The surface this binder covers is formed by two helices and the loops around them, with nonpolar side chains toward the middle and polar and charged ones along the rim. It belongs to an E2/UBC family protein from Actinomycetota, possibly one domain of a longer chain. The binder is a 66-residue minibinder that meets it with four strands and several loops.

Target sequence: MTDDNLVEYLRGLGLSVEAMQDSGLAPYIVVRNVEVPQGTLAGRICDVAIARCPSVPYVCPPAIHTRPALVEMDMAGPLKTQASSLGAEWQYWSRRFDRAATPQLIWAHVLSVLSEV

Starting binder: RAEKISEEEARSVMRNGEPAVVYRPEDSGGPGSIVIAIVETEDYQYLLIYDEKTKEFFLLRTRRRR

Here is the predicted structure of the unmutated complex.
């Protein structure tokens, strides 16, 4: 599984997916206008950023990022949120995906993180 | 936005899906709603979502693009 496979998969679902280059940090993909499907945040719209992984084998990112921040920052809490290095409008969620990576499972993980609130 | 479905409908989604992917509850670490199955057809993706607090099932249907 590669980052390009993930991008192709997400675009195949009709999602707007962009590349993002930060200043000297790892490159990211950004999925725009994601709607949270269920839970306390259901109906909220946000952008989601995931760090790219160019390596073989693919290594799942340690976190997801959302713009805007959706919840109070609390690294000690169950949601593991903190300030994001991507900028002041972004929120970091330290919710690692530790299963064998497929595009489907990565996307399901993202939606689960947001739906667990 | 996902729509609430019956337990019977949820079981049908899990039986009829190809490919079906089920998250294990221990992977989430806490109560809330999680995706527990993925069903993809030529035209649609279906995500089965389970709310551990209410014990209710939800289905999100997304139209696939080429």
């Amino acid at each position: 599984m590669t980052d390009d496979n993930l991008v192709e998969y997400l675009r195949g679902l009709g999602l707007s997916v962009e590349a993002m280059q930060d200043s000297g940090l790892a490159p990211y993909i950004v999925v725009r206008n994601v709607e949270v499907p269920q839970g306390t945040l259901a109906g909220r719209i946000c952008d989601v950023a995931i760090a790219r992984c160019p390596s073989v084998p693919y290594v799942c990112p340690p976190a997801i990022h959302t713009r805007p921040a959706l919840v109070e920052m609390d690294m000690a809490g169950p949601l593991k949120t903190q300030a994001s290095s991507l900028g002041a409008e972004w929120q970091y969620w330290s919710r690692r995906f530790d299963r064998a990576a497929t595009p489907q499972l990565i996307w399901a993980h993202v939606l689960s993180v947001l739906s667990e609130v | 936005r996902a729509e609430k479905i019956s337990e019977e409908e949820a079981r049908s989604v899990m039986r009829n899906g190809e490919p079906a992917v089920v998250y294990r509850p221990e992977d989430s670490g806490g109560p809330g709603s999680i995706v527990i199955a993925i069903v993809e057809t030529e035209d649609y993706q279906y995500l089965l979502i389970y709310d551990e607090k209410t014990k209710e099932f939800f289905l999100l249907r997304t139209r696939r693009r080429r």

Every structure and every shift in binding described here is computed, and none has been checked by experiment. Each mutant is made from, and compared with, the reference, meaning the best binder so far.

We begin with E40R and L47V. The binder's Glu40 hydrogen-bonds to target Tyr9, and its Leu47 grazes target Leu111. Binding drops sharply, per the model. The mutant cannot be placed on the target with confidence, so there are no new contacts to explain the loss, and the starting design remains the reference.

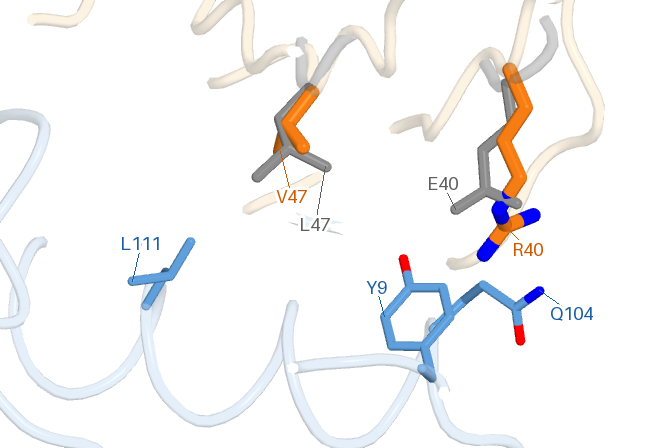
E40R and L47V are overlaid on the earlier pose near target Tyr9, Gln104 and Leu111, with old side chains gray, new ones orange and target residues blue. Here and below, any dashes link polar atoms that lie close in one sampled model; the description keeps to bonds found in a majority of the models.

Next come S33N and D51R. Ser33, in a binder loop, lies against target Gln38 and Ser115 and makes backbone hydrogen bonds to Ser115 and Glu116; the binder's Asp51 just reaches Gln38. Once both are introduced, the predicted interaction strengthens, and this mutant becomes the reference. The binder shifts position, leaving Asn33 only brushing target Glu116, while Arg51 hydrogen-bonds to target Gln38 and the Ser115 backbone. Arginine's long reach plausibly suits the exposed carbonyls at a helix end, though neither change is tested alone.

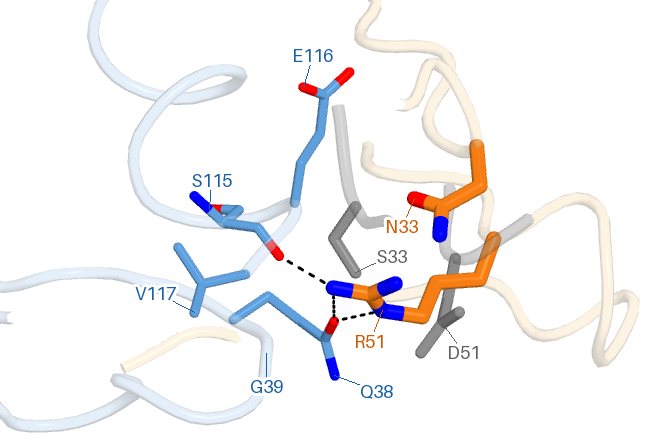
S33N and D51R appear near target Gln38, Gly39, Ser115, Glu116 and Val117, with the old binder overlaid on the new pose.

A single change, F58D, replaces a fourth-strand ring that rests on target Gln38. The predicted outcome is a decline. Asp58 hydrogen-bonds to Gln38, but the binder's first two residues lose contacts with target Glu35, Pro37 and Ala42. The new bond probably cannot repay the lost packing.

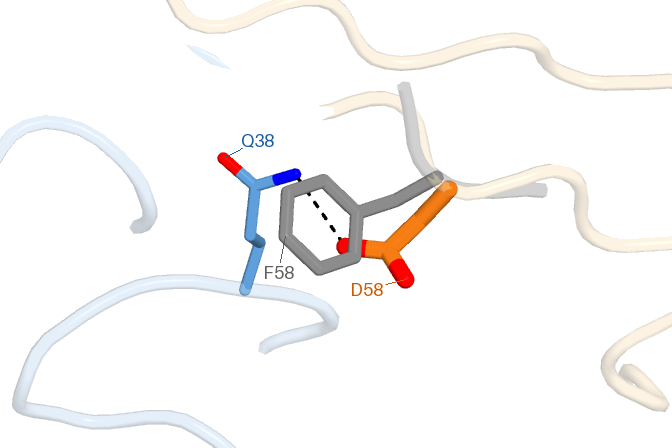
F58D is shown beside target Gln38.

G32N and I38W alter a glycine whose backbone bonds to target Glu116 and a second-strand isoleucine lying on target Gln104 and Ala108. Judged against the reference, they confer greatly diminished predicted binding. Asn32 bonds to target Ser112, and Trp38 spreads over target Gln104, Trp107, Ala108 and Leu111, yet the binder's Glu40 loses its bonds to Tyr9 and Gln104. The bulky ring may displace its neighbors, or the loop may need glycine's flexibility.

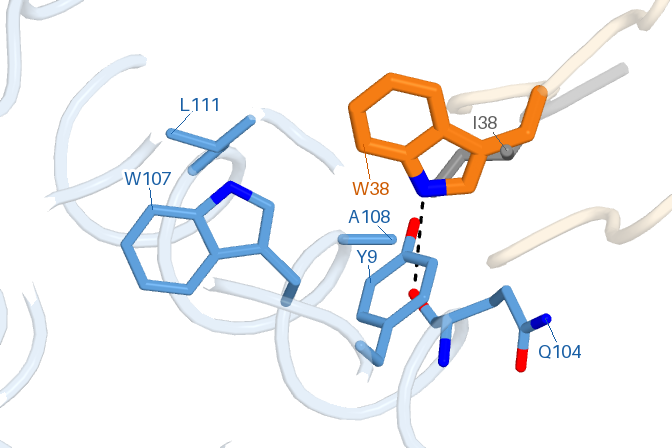
I38W is shown among target Tyr9, Gln104, Trp107, Ala108 and Leu111.

Now take I36Y and R65L. The binder's Ile36 nestles against target Ala108, Leu111 and Ser112, and its Arg65 lies on target Gly12 and Gly14, pairing backbones with Gly12. Together the changes yield a much looser binder in the model. Leu65 keeps the arginine's contacts, but Tyr36 retains only Ser112, and the binder's Leu47 leaves Leu111. This suggests that tyrosine fits poorly against the helix.

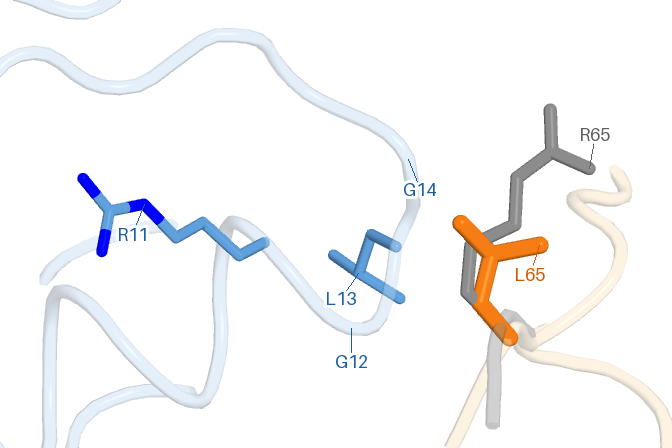
R65L is shown beside target Arg11, Gly12, Leu13 and Gly14.

R64E reverses the charge of a tail residue that skims target Gly12 and Leu13. Binding drops, per the model. Glu64 finds no lasting partner, and despite new bonds elsewhere, the binder's Glu40 loses its bonds to target Tyr9 and Gln104 and its Gln45 leaves Leu13. The added negative charge may unsettle this end of the interface.

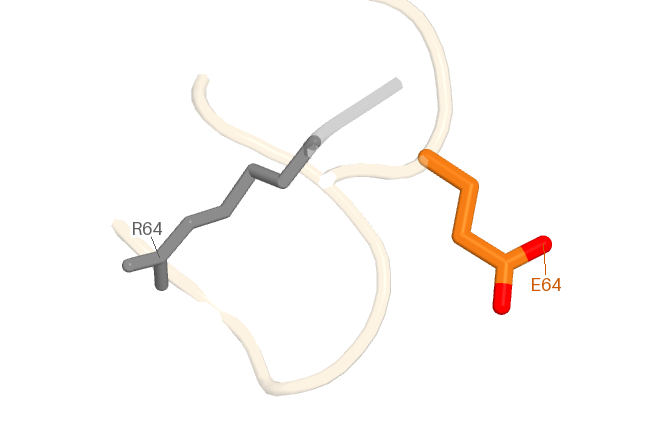
R64E is shown with the old binder overlaid on the new pose and no target residue near enough to draw.

Y23K, P25E, G30S and R51N arrive together. The binder's Tyr23 covers target Leu105, Ala108, His109 and Ser112, hydrogen-bonding to His109, and its Pro25 has no stable contact. Gly30 grazes target Pro78, Arg95 and Glu116, and Arg51 bonds to target Gln38 and Ser115. With these introduced, the predicted interaction weakens. Glu25 bonds to His109 and Ser30 to Glu116, but Lys23 holds nothing steadily and Asn51 hardly reaches Gln38. Losing the ring and the arginine is a likely cause, though the effects cannot be separated.

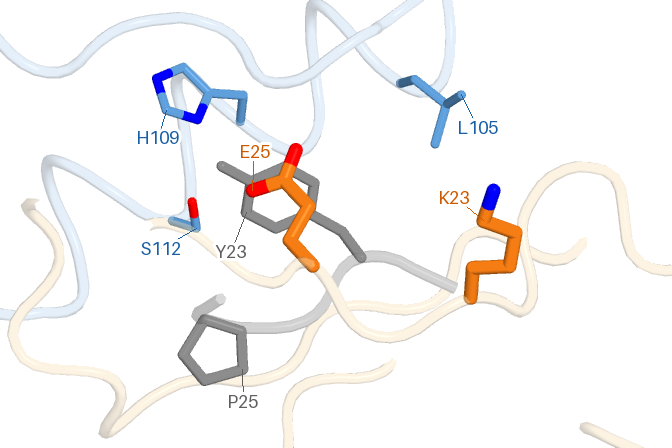
Y23K and P25E appear near target Leu105, His109 and Ser112, with the old binder overlaid on the new pose.

R1M changes the binder's first residue, which touches target Ala42 and bonds through its backbone to target Glu35. The predicted outcome is an improvement, and the mutant becomes the reference. Met1 keeps both contacts and adds target Gly43, while the binder's Pro25 settles on target Glu116. A flexible, uncharged chain probably lies more comfortably on these small residues.

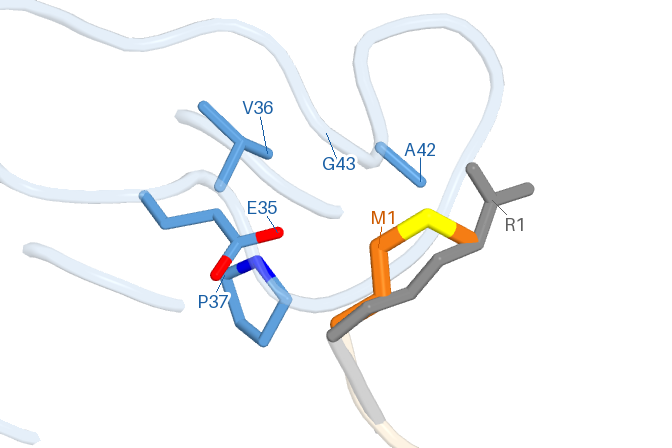
R1M is shown beside target Glu35, Val36, Pro37, Ala42 and Gly43.

Consider A20V, R24Q, Q45S and E52K. Ala20 touches target Gln104, and Gln45 bonds to target Tyr9 and rests on Leu13; the binder's Arg24 and Glu52 have no consistent partners. Against the reference, the set confers improved predicted binding and is carried forward. Val20 still touches Gln104, Ser45 only brushes Tyr9 and Leu13, and the binder's Glu40 loses its Tyr9 bond. Meanwhile the binder loop from Pro31 to Asn33 gains contacts with target Pro78 and Glu116. Better seating of that loop may be responsible, but no single change can take the credit.

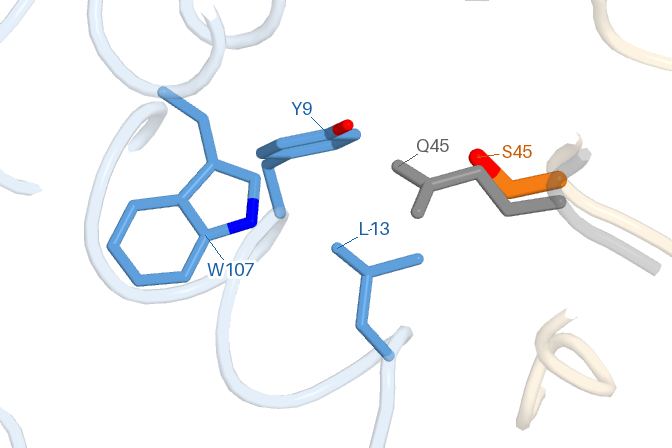
Q45S is shown near target Tyr9, Leu13 and Trp107.

S28Y and R65E replace a loop serine bonded to the backbone of target Arg96 and the arginine lying on target Gly12 and Gly14. They yield a binder modelled as roughly equivalent to the reference, which stays in place. Tyr28 trades the hydrogen bonds for packing against target Phe97 and Arg99. Glu65 keeps the old contacts, probably because they depend mostly on its backbone.

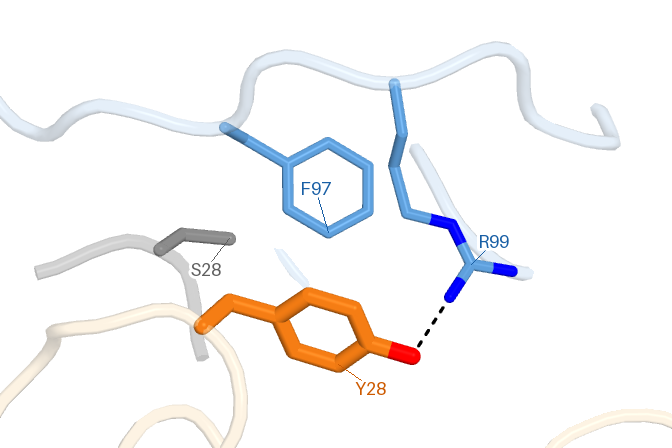
S28Y appears near target Phe97 and Arg99, with the old binder overlaid on the new pose.

Another mutant combines M1V, I34Q, I36N and L60K. Met1 lies on target Ala42 and Gly43, Ile34 on target Ser112, Ser115 and Glu116, and Ile36 on target Ala108, Leu111 and Ser112; Leu60 grazes target Pro37. Binding falls steeply, per the model. Gln34 bonds to both serines and Lys60 forms a salt bridge with target Glu35, but Val1 leaves Ala42 and Gly43, and Asn36 keeps only Ser112. Polar groups must shed water to enter an interface, so the new bonds may be poor payment for the lost nonpolar packing.

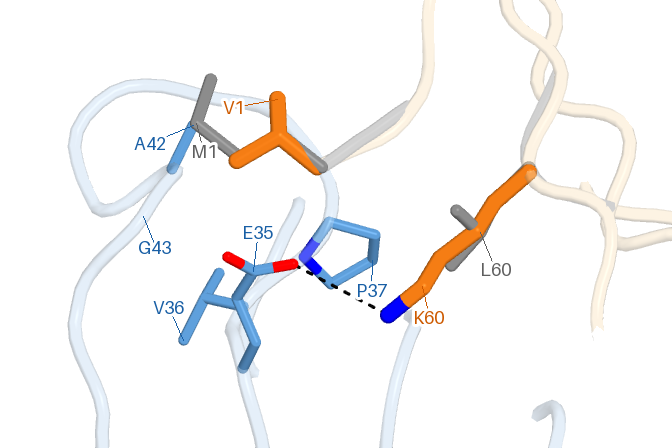
M1V and L60K are shown near target Glu35, Val36, Pro37, Ala42 and Gly43.

R64H revisits the tail arginine, now in light contact with target Gly12. Once it is introduced, the predicted interaction persists essentially unaltered, and the reference stands. His64 grazes Gly12 in the same way. The earlier decline with R64E therefore seems to reflect gaining glutamate more than losing arginine.

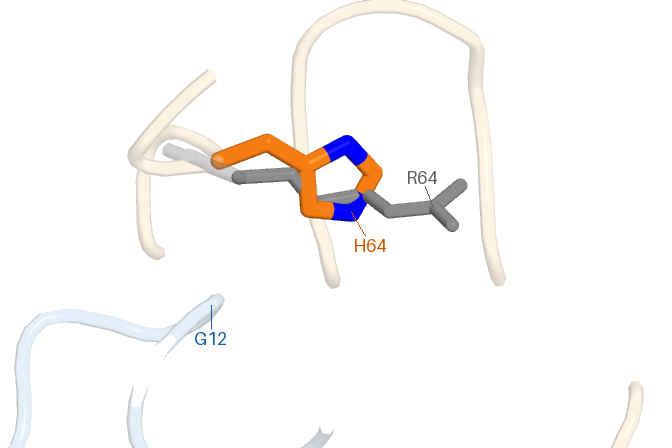
R64H is shown beside target Gly12.

M1N, P25N, S28W and L47W are made together. Met1 covers target Ala42 and Gly43, Pro25 rests on target Ser112 and Glu116, Ser28 bonds to target Arg96, and Leu47 touches target Pro37 and Leu111. The computed result is a decline in binding. Asn1 loses Gly43, Asn25 bonds to Glu116, and Trp28 lies on target Arg95 and His109. Trp47 reaches target Tyr9, Trp107, Ala108 and Leu111, while the binder's Ile36 loses Leu111. Crowding at the center is one possible explanation.

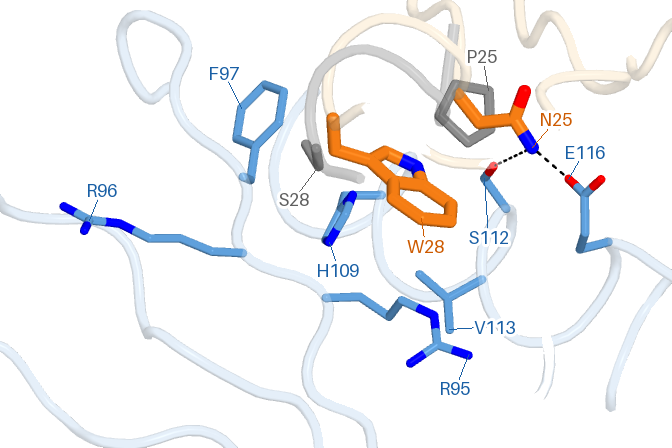
S28W and P25N are shown among target Arg95, Arg96, Phe97, His109, Ser112, Val113 and Glu116.

Turn to M1K, P25Q, E40H and T62L. Met1 and Pro25 start with the same partners as before, Glu40 hydrogen-bonds to target Gln104, and Thr62 rests on target Leu13. Relative to the reference, these confer much poorer predicted binding. Gln25 bonds to target Ser112 and Glu116, but Lys1 loses target Gly43, His40 has no lasting contact, and Leu62 scarcely meets Leu13. Both mutants that replace Glu40 fare very badly, hinting that it matters, although neither isolates it.

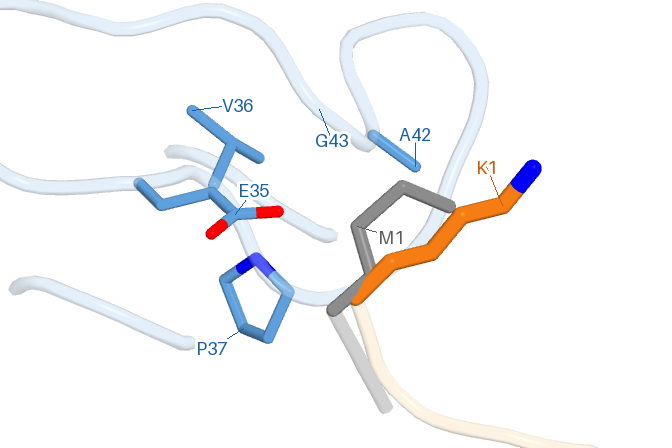
M1K is shown beside target Glu35, Val36, Pro37, Ala42 and Gly43.

S28L, applied alone, replaces the serine bonded to the backbone of target Arg96. It yields a binder predicted to be about level with the reference, and is not kept. Leu28 lies against target Phe97 and Arg99, as tyrosine did, suggesting that packing and hydrogen bonding are a near-even trade here.

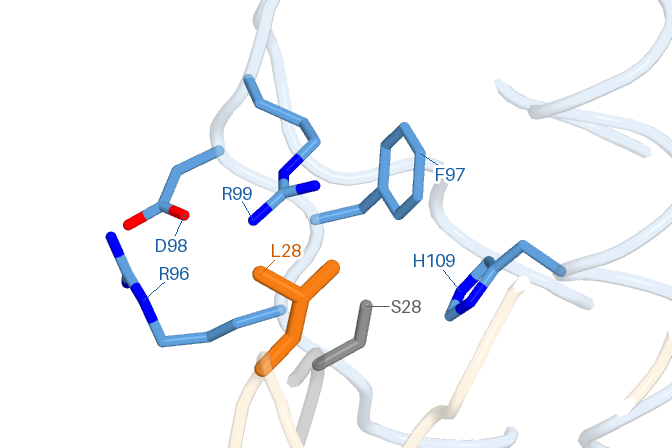
S28L is shown near target Arg96, Phe97, Asp98, Arg99 and His109.

D27E and L47F change an aspartate that skims target Arg99 and the leucine on target Pro37 and Leu111. Binding holds about steady, per the model, and the reference is retained. Glu27 has no regular partner, while Phe47 keeps Leu111 and exchanges Pro37 for target Leu13 and Trp107. This nonpolar patch apparently has room for a modest ring.

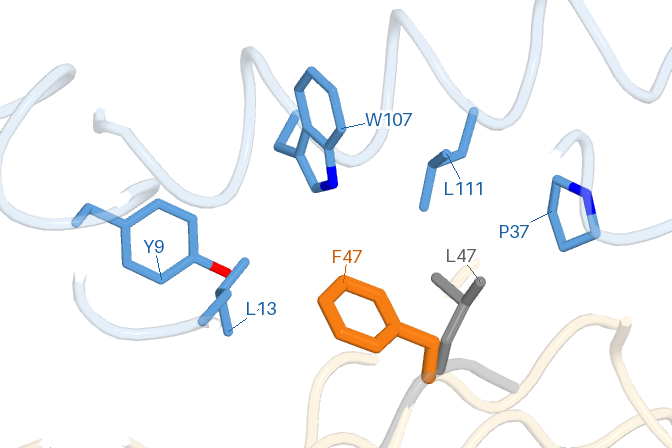
L47F is shown among target Tyr9, Leu13, Pro37, Trp107 and Leu111.

The best design overall carries R1M, A20V, R24Q, S33N, Q45S, D51R and E52K. It is predicted to bind far better than the starting binder, and its interface is modelled with confidence.

Final binder: MAEKISEEEARSVMRNGEPVVVYQPEDSGGPGNIVIAIVETEDYSYLLIYRKKTKEFFLLRTRRRR

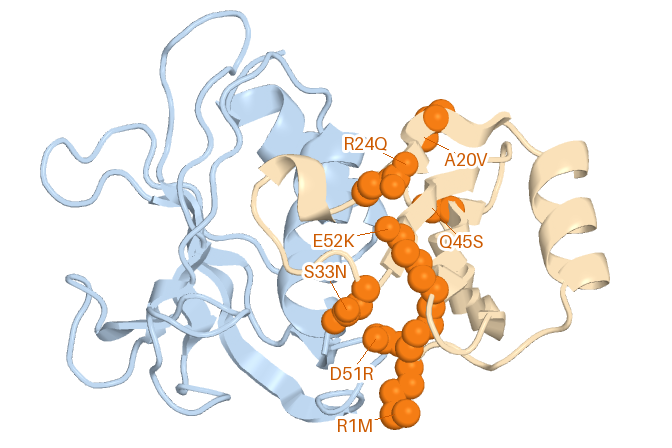
The whole final complex is shown with the target pale blue, the binder pale orange and side chains that differ from the start as orange spheres.

The predictions favor a binder that covers the target helix from Gln104 to Glu116 with well-fitted, largely nonpolar side chains: isoleucines at binder positions 34, 36 and 38, tyrosine at 23, and leucine or phenylalanine at 47. Around that center, they favor methionine at position 1 against target Ala42 and Gly43, phenylalanine at 58 on target Gln38, arginine at 51 bonding to Gln38 and the helix end, glutamate at 40 facing Gln104, and a loop at 31 to 33 seated on Glu116. Of these preferences, only Met1 and Phe58 rest on single changes; the others are inferred from contacts and combined changes. Binder positions 28 and 65 appear tolerant.

The predictions argue against acidic residues at binder positions 58 and 64 and, less directly, against large rings at 36 and 38, tryptophan at 47, and polar replacements for the central isoleucines. On this surface, they disfavor gaining a hydrogen bond or salt bridge at the cost of that central packing.